# Mutating an antibody against Stage III sporulation protein D

A tyrosine stands out from a helix of Stage III sporulation protein D, from Eubacteriales, with two small alanines beside it and glutamates on either side. This surface is the target of the antibody Fv studied here.

Target sequence: MKESIKERVYQIAAYITESGATVRAAARVFDVSKSTVHSDMTVRLPLLDKGSARVVKAILNKNREERHIRGGESTKKKYGKMR

Starting antibody: VH: EVQLQQSGPELVKPGASVKMSCKASGYTFTLDYAHWVKQKPGQGLEWIGYIYVKSGYTKYNEKFKGKATLTSDKSSSTAYMELSSLTSEDSAVYYCARGSSMAYWGQGTLVTVSA VL: DIVMTQSPATLSVTPGDRVSLSCRASQSVSSNLHWYRQKSHESPRLLIKYASESASGIPSRFSGSGSGSDFTLSINSVEPEDVGVYYCQNGRLYALTFGSGTKLEIK

Co-folded model of the target and the binder:
């Protein structure tokens, strides 16, 4: 794995774990595709640090579950839980 | 509360080496970067490198390769920097900063190189 | 390497002024740009992370904007305690340099 890819994987993982960011949000911050973020977190990160990969997976799963809440309820929860 | 404690000031002779430490307490970092930053008196900030404390993975500013060596002890959340072959140009305050965005800073370690 | 250019080098202001500090990157860093303030005889303090996100405990008068290669730190009403040197930093690869700094002083 190239050093530049390792650095990107660690940076994105740190951003997600520190902020609870979605794949879409991370893609915007780091100027990469959503599929790149997804591969970095699900394929590459476990090769570097399995513990961090489990934490990121939990955050991404929680974000996915919150999307399944009804729109109005989901919007209220998103803004009301940003405390 | 996250606190970063750096080792105390060092007065050393040219040609010697010095090893300083940066210990984090009050929080367990999931991704624990320890950055090192040099500041000569009256000058700006110069990034030396980082270590990912858990794995020992390092990245150096090219200028400091061969000068600085970064190591870590993950069990105590402590990062170390060793400076070798000291000259008067190495006299500075050395900061550690933790977190991916350097959210936490130590108090600095003053290194004075004097004949 | 990505060179970070800050302007102005020194900014003399009156308390209450609205000020803007510029940081330009030689290559795009997207939003991976951080701002720090260093008061005299103190460690640097993170103000803004990822171009526009406020760090914990930072007064609302500080804000950041920009993406790519042009970034601005704004202080909407300068206070006497804001005296210090302001640095931007490329965080994209954790690599490289801080900007040379902008010294903020009171007239």
């Amino acid at each position: 794995m190239k050093e530049s890819i390792k650095e990107r994987v660690y940076q994105i993982a740190a951003y997600i774990t520190e902020s609870g960011a979605t794949v879409r949000a991370a893609a915007r911050v780091f100027d990469v595709s959503k599929s790149t973020v997804h591969s970095d977190m699900t394929v590459r990160l476990p090769l570097l640090d399995k513990g961090s990969a489990r934490v990121v997976k939990a955050i991404l799963n929680k974000n996915r579950e919150e999307r399944h809440i009804r729109g109005g309820e989901s919007t209220k929860k998103k803004y009301g839980k940003m405390r | 509360e996250v606190q970063l404690q750096q080792s105390g000031p060092e007065l050393v002779k040219p040609g010697a080496s010095v090893k300083m430490s940066c210990k984090a307490s009050g929080y367990t970092f999931t991704l624990d970067y320890a950055h090192w930053v040099k500041q000569k008196p009256g000058q700006g900030l110069e990034w030396i490198g980082y270590i990912y404390v858990k794995s020992g993975y390092t990245k150096y500013n090219e200028k400091f390769k061969g000068k600085a060596t970064l190591t870590s002890d993950k069990s105590s959340s402590t990062a170390y920097m060793e400076l070798s072959s000291l000259t008067s140009e190495d006299s500075a305050v050395y900061y550690c900063a933790r977190g991916s965005s350097m959210a936490y800073w130590g108090q600095g370690t003053l290194v004075t190189v004097s004949a | 390497d990505i060179v970070m250019t800050q302007s102005p080098a020194t900014l003399s202001v009156t308390p209450g002024d609205r000020v803007s500090l510029s940081c330009r990157a030689s290559q795009s860093v997207s939003s991976n740009l951080h701002w720090y303030r260093q008061k005299s005889h103190e460690s640097p303090r993170l103000l803004i992370k990822y171009a526009s996100e406020s760090a914990s405990g930072i007064p609302s008068r500080f804000s950041g904007s920009g993406s790519g290669s042009d970034f601005t730190l704004s202080i909407n009403s300068v206070e006497p305690e804001d005296v210090g040197v302001y640095y931007c930093q490329n965080g994209r690869l954790y690599a490289l340099t801080f900007g040379s700094g902008t010294k903020l002083e009171i007239k």

All structures and effects described come from a prediction model, and real binding may differ. Antibody residues carry H: for the heavy chain or L: for the light chain, while target residues have no prefix. Numbering is sequential along each chain. Each variant is built on and compared with the baseline, the best design so far.

At the start, H:Y33, H:Y52 and H:Y57 surround the target tyrosine, Y10. H:K54 and H:K59 form salt bridges with D49 and E7, respectively.

## H:L31I + L:S31R

What do isoleucine in CDR-H1 and arginine in CDR-L1 do together? The predicted effect is strongly positive, and this variant becomes the baseline.

H:I31 keeps leucine's nonpolar contact with A13 and A14 but leaves S52. Where serine only grazed V29, L:R31 rests against it and forms a backbone-to-backbone hydrogen bond, despite the like charge of nearby R28. L:S30 loses its own bond to V29, while L:N32 bonds to Q11 and L:Y50 reaches F30. Neither mutation can be credited alone.

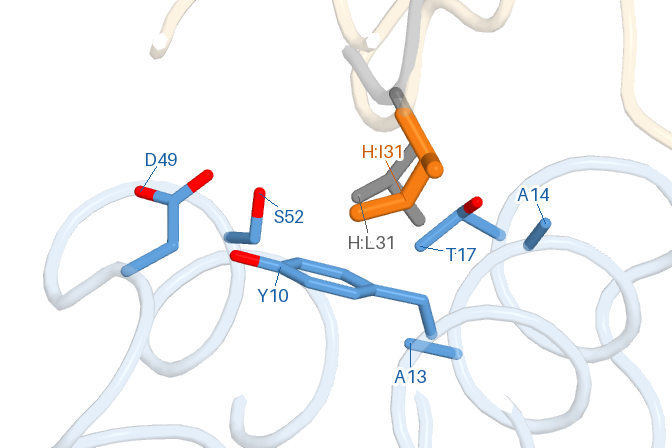
H:L31I near Y10, A13, A14 and S52, with the old side chain gray, the new one orange and target residues blue. Here and below, any dashes link polar atoms that lie close in one sampled model; some don't hold up in repeat predictions, and the text doesn't count them.

## H:I31N

How does asparagine fare at the same heavy-chain position? It is predicted to be very harmful.

Isoleucine covered A13 and A14, whereas this variant cannot be placed reliably on the target. A polar amide probably suits these methyl groups poorly, since they offer it no hydrogen bonds.

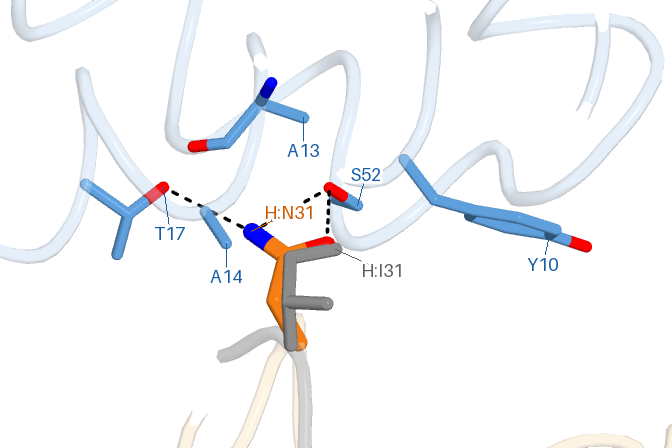
H:I31N beside A13 and A14.

## H:T30Y + H:I31L

What if leucine returns with a tyrosine next door? The pair is predicted to be harmless but brings no gain, so the baseline stays.

Threonine touched T17, S52 and V55; H:Y30 keeps only V55. H:L31 adds Y10 and S52 to the alanine contacts, so gains and losses may cancel.

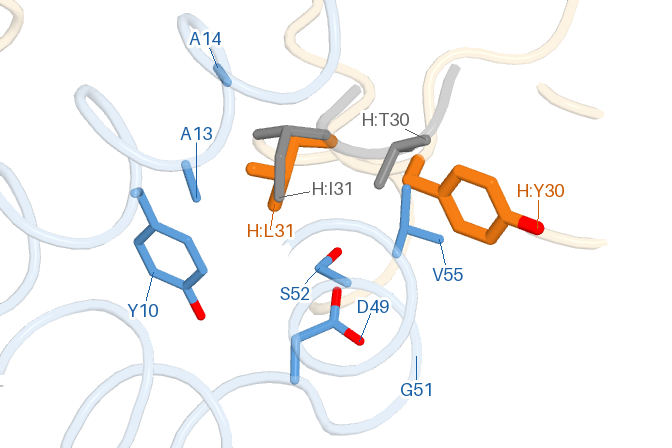
H:T30Y + H:I31L among Y10, A13, A14, S52 and V55.

## L:Y50S

What follows when a CDR-L2 tyrosine becomes serine? The predicted effect is negative.

The ring lay across Y15, V29 and F30, but serine reaches only V29. This hydrophobic patch seems to call for a broad side chain.

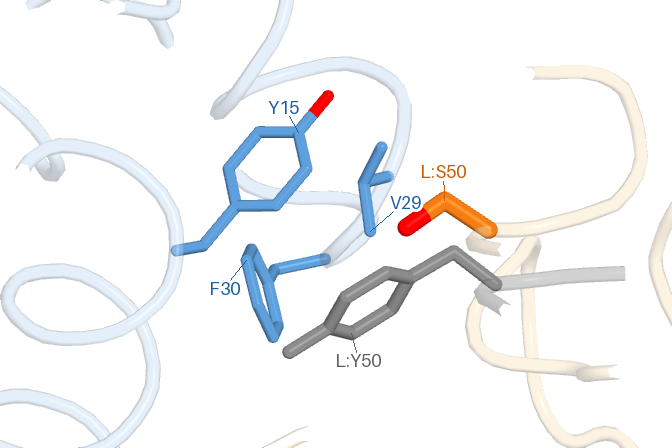
L:Y50S facing Y15, V29 and F30.

## H:S101E

How does the target respond to glutamate in CDR-H3? This mutation is predicted to be very harmful.

Serine only brushed E18. Glutamate puts a second negative charge beside it, making repulsion the likely cause. L:R31 also loses its hold on V29, and new contacts from H:Y33 do not compensate.

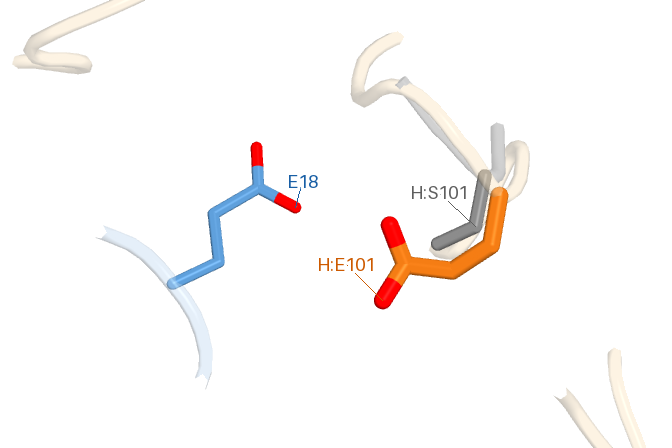
H:S101E next to E18.

## H:S55T + L:S30A + L:A95P

What comes of small substitutions in three different loops? Together they are predicted to be helpful, and all three enter the baseline.

Their own contacts explain little: H:T55 now skims Y10 and D49, L:A30 skims V29, F30 and D31 as serine did, and L:P95, like alanine, makes no lasting contact. The benefit may be indirect, as H:Y33 gains A14 and a bond to the Q11 backbone, and H:Y57 settles against Y10. Some light-chain contacts with Q11 and F30 disappear.

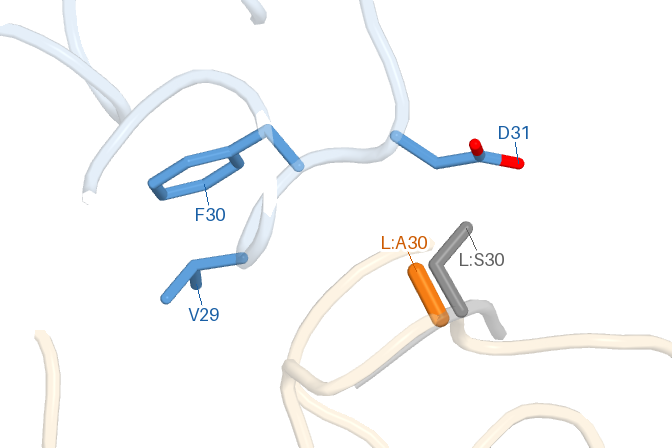
L:S30A near V29, F30 and D31.

## H:S100Y + L:A30G

What happens with tyrosine in CDR-H3 and glycine in CDR-L1? The predicted effect is strongly negative.

H:S100 bonded to E18 through both hydroxyl and backbone. Tyrosine keeps only the backbone bond there and meets Q11 and A14, while L:G91 loses its bond to Q11. L:G30 gives up alanine's faint contacts. The ring may disturb the polar network, though glycine could share the blame.

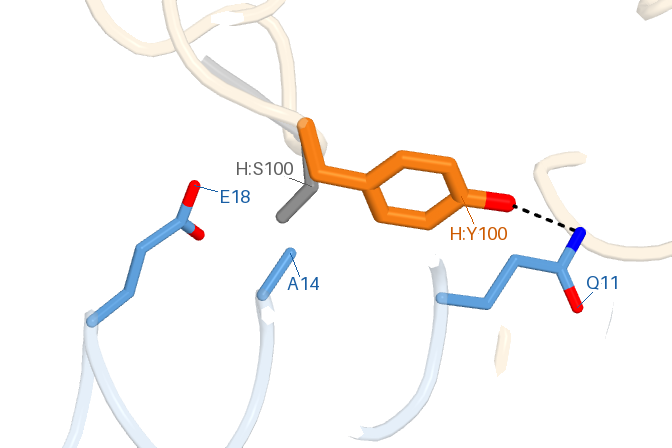
H:S100Y with Q11, A14 and E18.

## H:I31A + H:Y52L + L:A30S

What if two heavy-chain side chains shrink and a light-chain serine returns? The combination is predicted to be harmless, with no advantage, and is not kept.

H:A31 lets go of A13 and A14. H:L52 still touches Y10 but lacks tyrosine's hydrogen bonds to D49 and S52, and the H:K54 salt bridge goes too. L:S30 remains peripheral. An even result may conceal opposing effects.

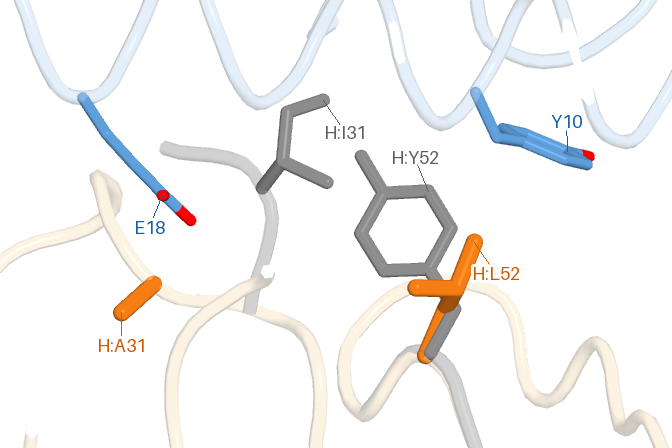
H:I31A + H:Y52L with Y10 and E18, the old antibody overlaid on the new pose.

## H:S100K

What does lysine do in CDR-H3? It is predicted to be harmful.

Despite its charge, lysine forms no salt bridge with E18 and lies along Q11, A14 and F30. The backbone bond to E18 survives, but serine's hydroxyl bond and the L:G91 bond to Q11 vanish, which probably outweighs the added packing.

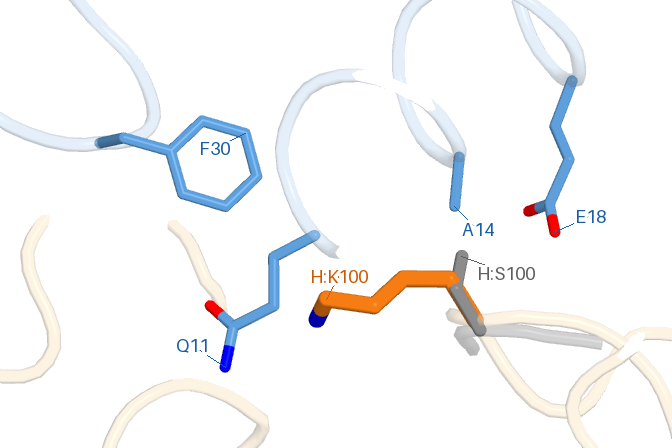
H:S100K among Q11, A14, E18 and F30.

## H:Y33R + H:Y50L + L:A30T

How does replacing two heavy-chain tyrosines, alongside a light-chain threonine, turn out? The predicted effect is negative.

H:Y33 touched Y10 and A14 and bonded to the Q11 backbone; arginine hardly reaches Q11 or A14. H:L50 loses a faint contact with E7, and H:Y52 loses its hydrogen bonds. L:T30 gains a bond to the V29 backbone and contact with D31. Losing the H:Y33 ring is a plausible cause, though untested alone.

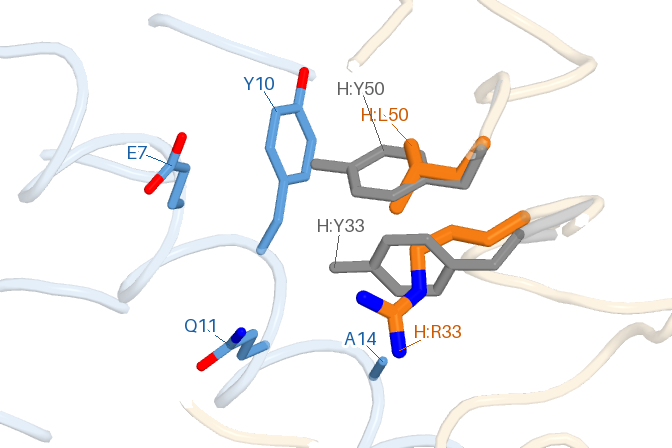
H:Y33R + H:Y50L near E7, Y10, Q11 and A14.

## H:T30D + H:Y50P

What about aspartate in CDR-H1 with proline in CDR-H2? This pair is predicted to be harmful.

H:D30 keeps T17 and V55 but loses S52, and H:P50 no longer grazes E7. H:Y33 also releases Q11 and A14. Either a charge beside nonpolar V55 or proline's backbone constraint could be responsible.

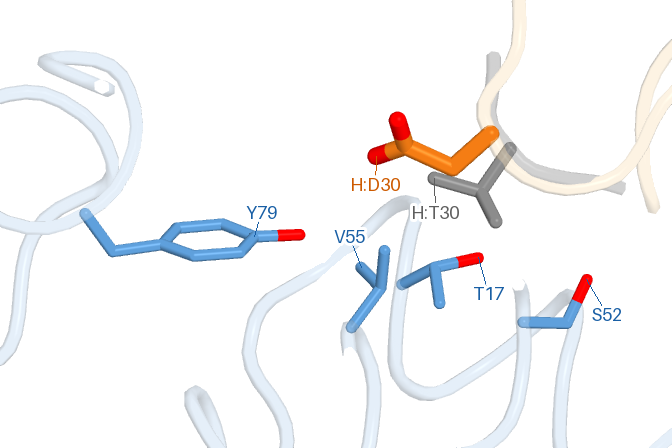
H:T30D beside T17, S52 and V55.

## H:Y52D + H:S100R

What results from an acid in CDR-H2 and a base in CDR-H3? The predicted effect is strongly negative.

H:D52 gives up Y10 and the bonds to D49 and S52, and probably repels D49. H:R100 leans on A14 and E18 without serine's hydrogen bonds. Both changes may contribute.

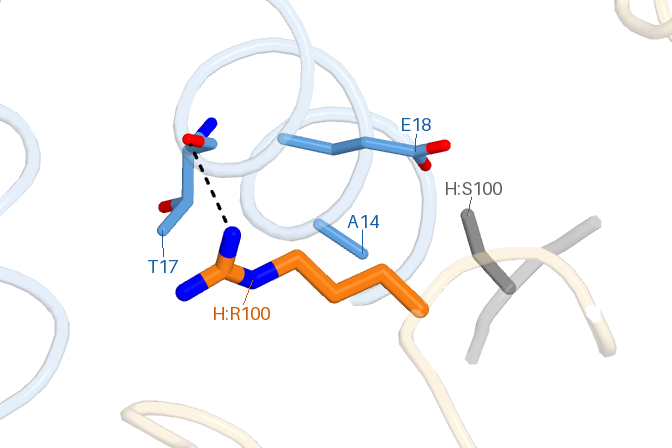
H:S100R with A14, T17 and E18.

## H:S100T + L:Y94W

How do two conservative enlargements fare? They are predicted to be harmful together.

H:T100 presses against A14 and E18, keeping the backbone bond to E18 but not the hydroxyl bond. L:W94 stays against E7 and trades tyrosine's bond to Q11 for one to E7, while L:R92 gains a salt bridge with D31. Precise hydrogen-bond geometry may matter more here than chemical resemblance.

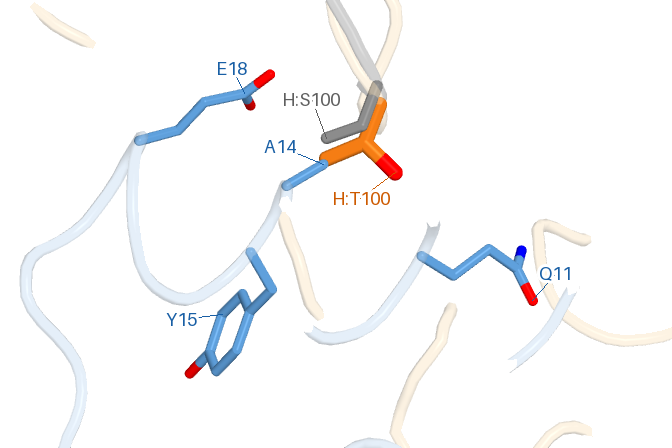
H:S100T among Q11, A14, Y15 and E18.

## H:F29L + H:I31M + L:E53M

What do a leucine and two methionines bring? Their predicted effect is negative.

H:L29 loses phenylalanine's contact with E18, while H:M31 keeps both alanines and adds T17. L:M53 touches S19 in place of glutamate's hydrogen bond to Y15. The losses at E18 and Y15 may be responsible, but these mutations cannot be separated.

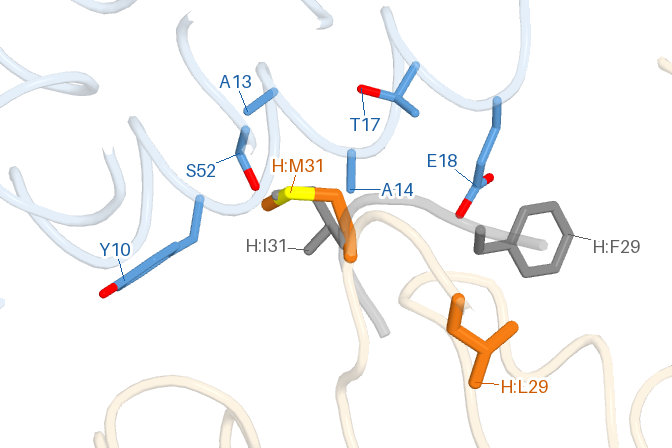
H:F29L + H:I31M near A13, A14, T17 and E18.

## H:Y52L

What does the CDR-H2 leucine do on its own? It is predicted to be helpful and joins the baseline.

Leucine keeps the contact with Y10, while tyrosine's bonds to D49 and S52 and the H:K54 salt bridge disappear. In exchange, H:I31 meets Y10, H:T55 meets D49 and L:E53 rests against Y15. Closer nonpolar packing may outweigh polar bonds that must compete with water. The result also suggests that H:I31A, L:A30S or both offset this benefit earlier.

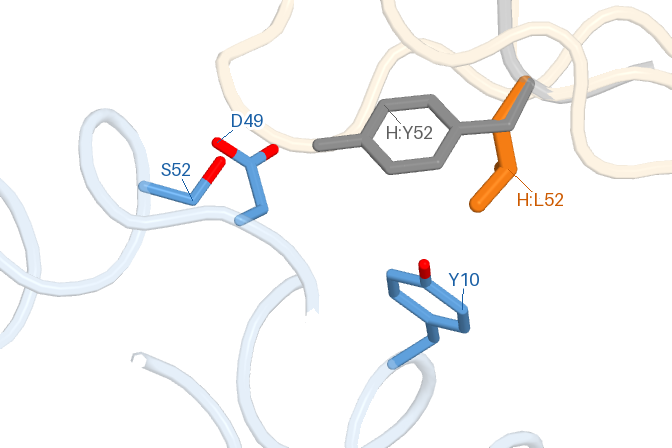
H:Y52L beside Y10, D49 and S52.

## The resulting antibody and what the target wants

The best design carries H:L31I + H:Y52L + H:S55T + L:S30A + L:S31R + L:A95P. It is predicted to be far better than the start, and its interface is modelled with confidence.

Final antibody: VH: EVQLQQSGPELVKPGASVKMSCKASGYTFTIDYAHWVKQKPGQGLEWIGYILVKTGYTKYNEKFKGKATLTSDKSSSTAYMELSSLTSEDSAVYYCARGSSMAYWGQGTLVTVSA VL: DIVMTQSPATLSVTPGDRVSLSCRASQSVARNLHWYRQKSHESPRLLIKYASESASGIPSRFSGSGSGSDFTLSINSVEPEDVGVYYCQNGRLYPLTFGSGTKLEIK

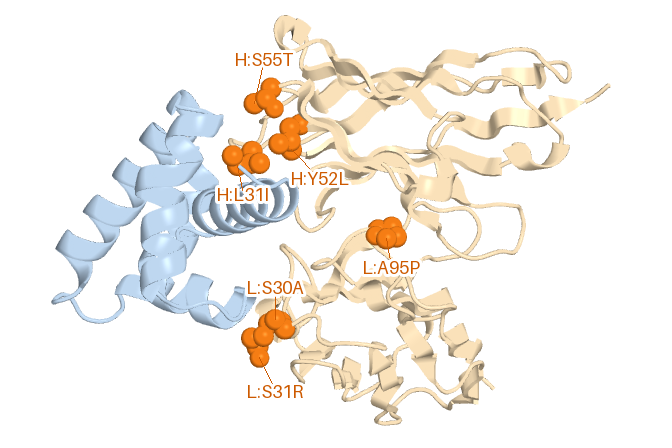
The final complex, with the target pale blue, the antibody pale orange and mutated side chains as orange spheres.

The predictions favor nonpolar cover over Y10, A13 and A14: isoleucine at H:31 and leucine at H:52, supported by the rings of H:Y33 and H:Y57. They also favor an aromatic side chain at L:50, over Y15 and V29.

Around these patches, they favor a small serine at H:100 bonding to E18. The best design also keeps H:T30 against V55, H:K59 paired with E7, L:E53 bonded to Y15, L:R31 against V29 and CDR-L3 bonded to Q11, although none of these is tested alone.

The predictions disfavor a polar amide at H:31, an acid at H:101 and possibly at H:52, and larger side chains at H:100, even positive ones that seem to complement E18.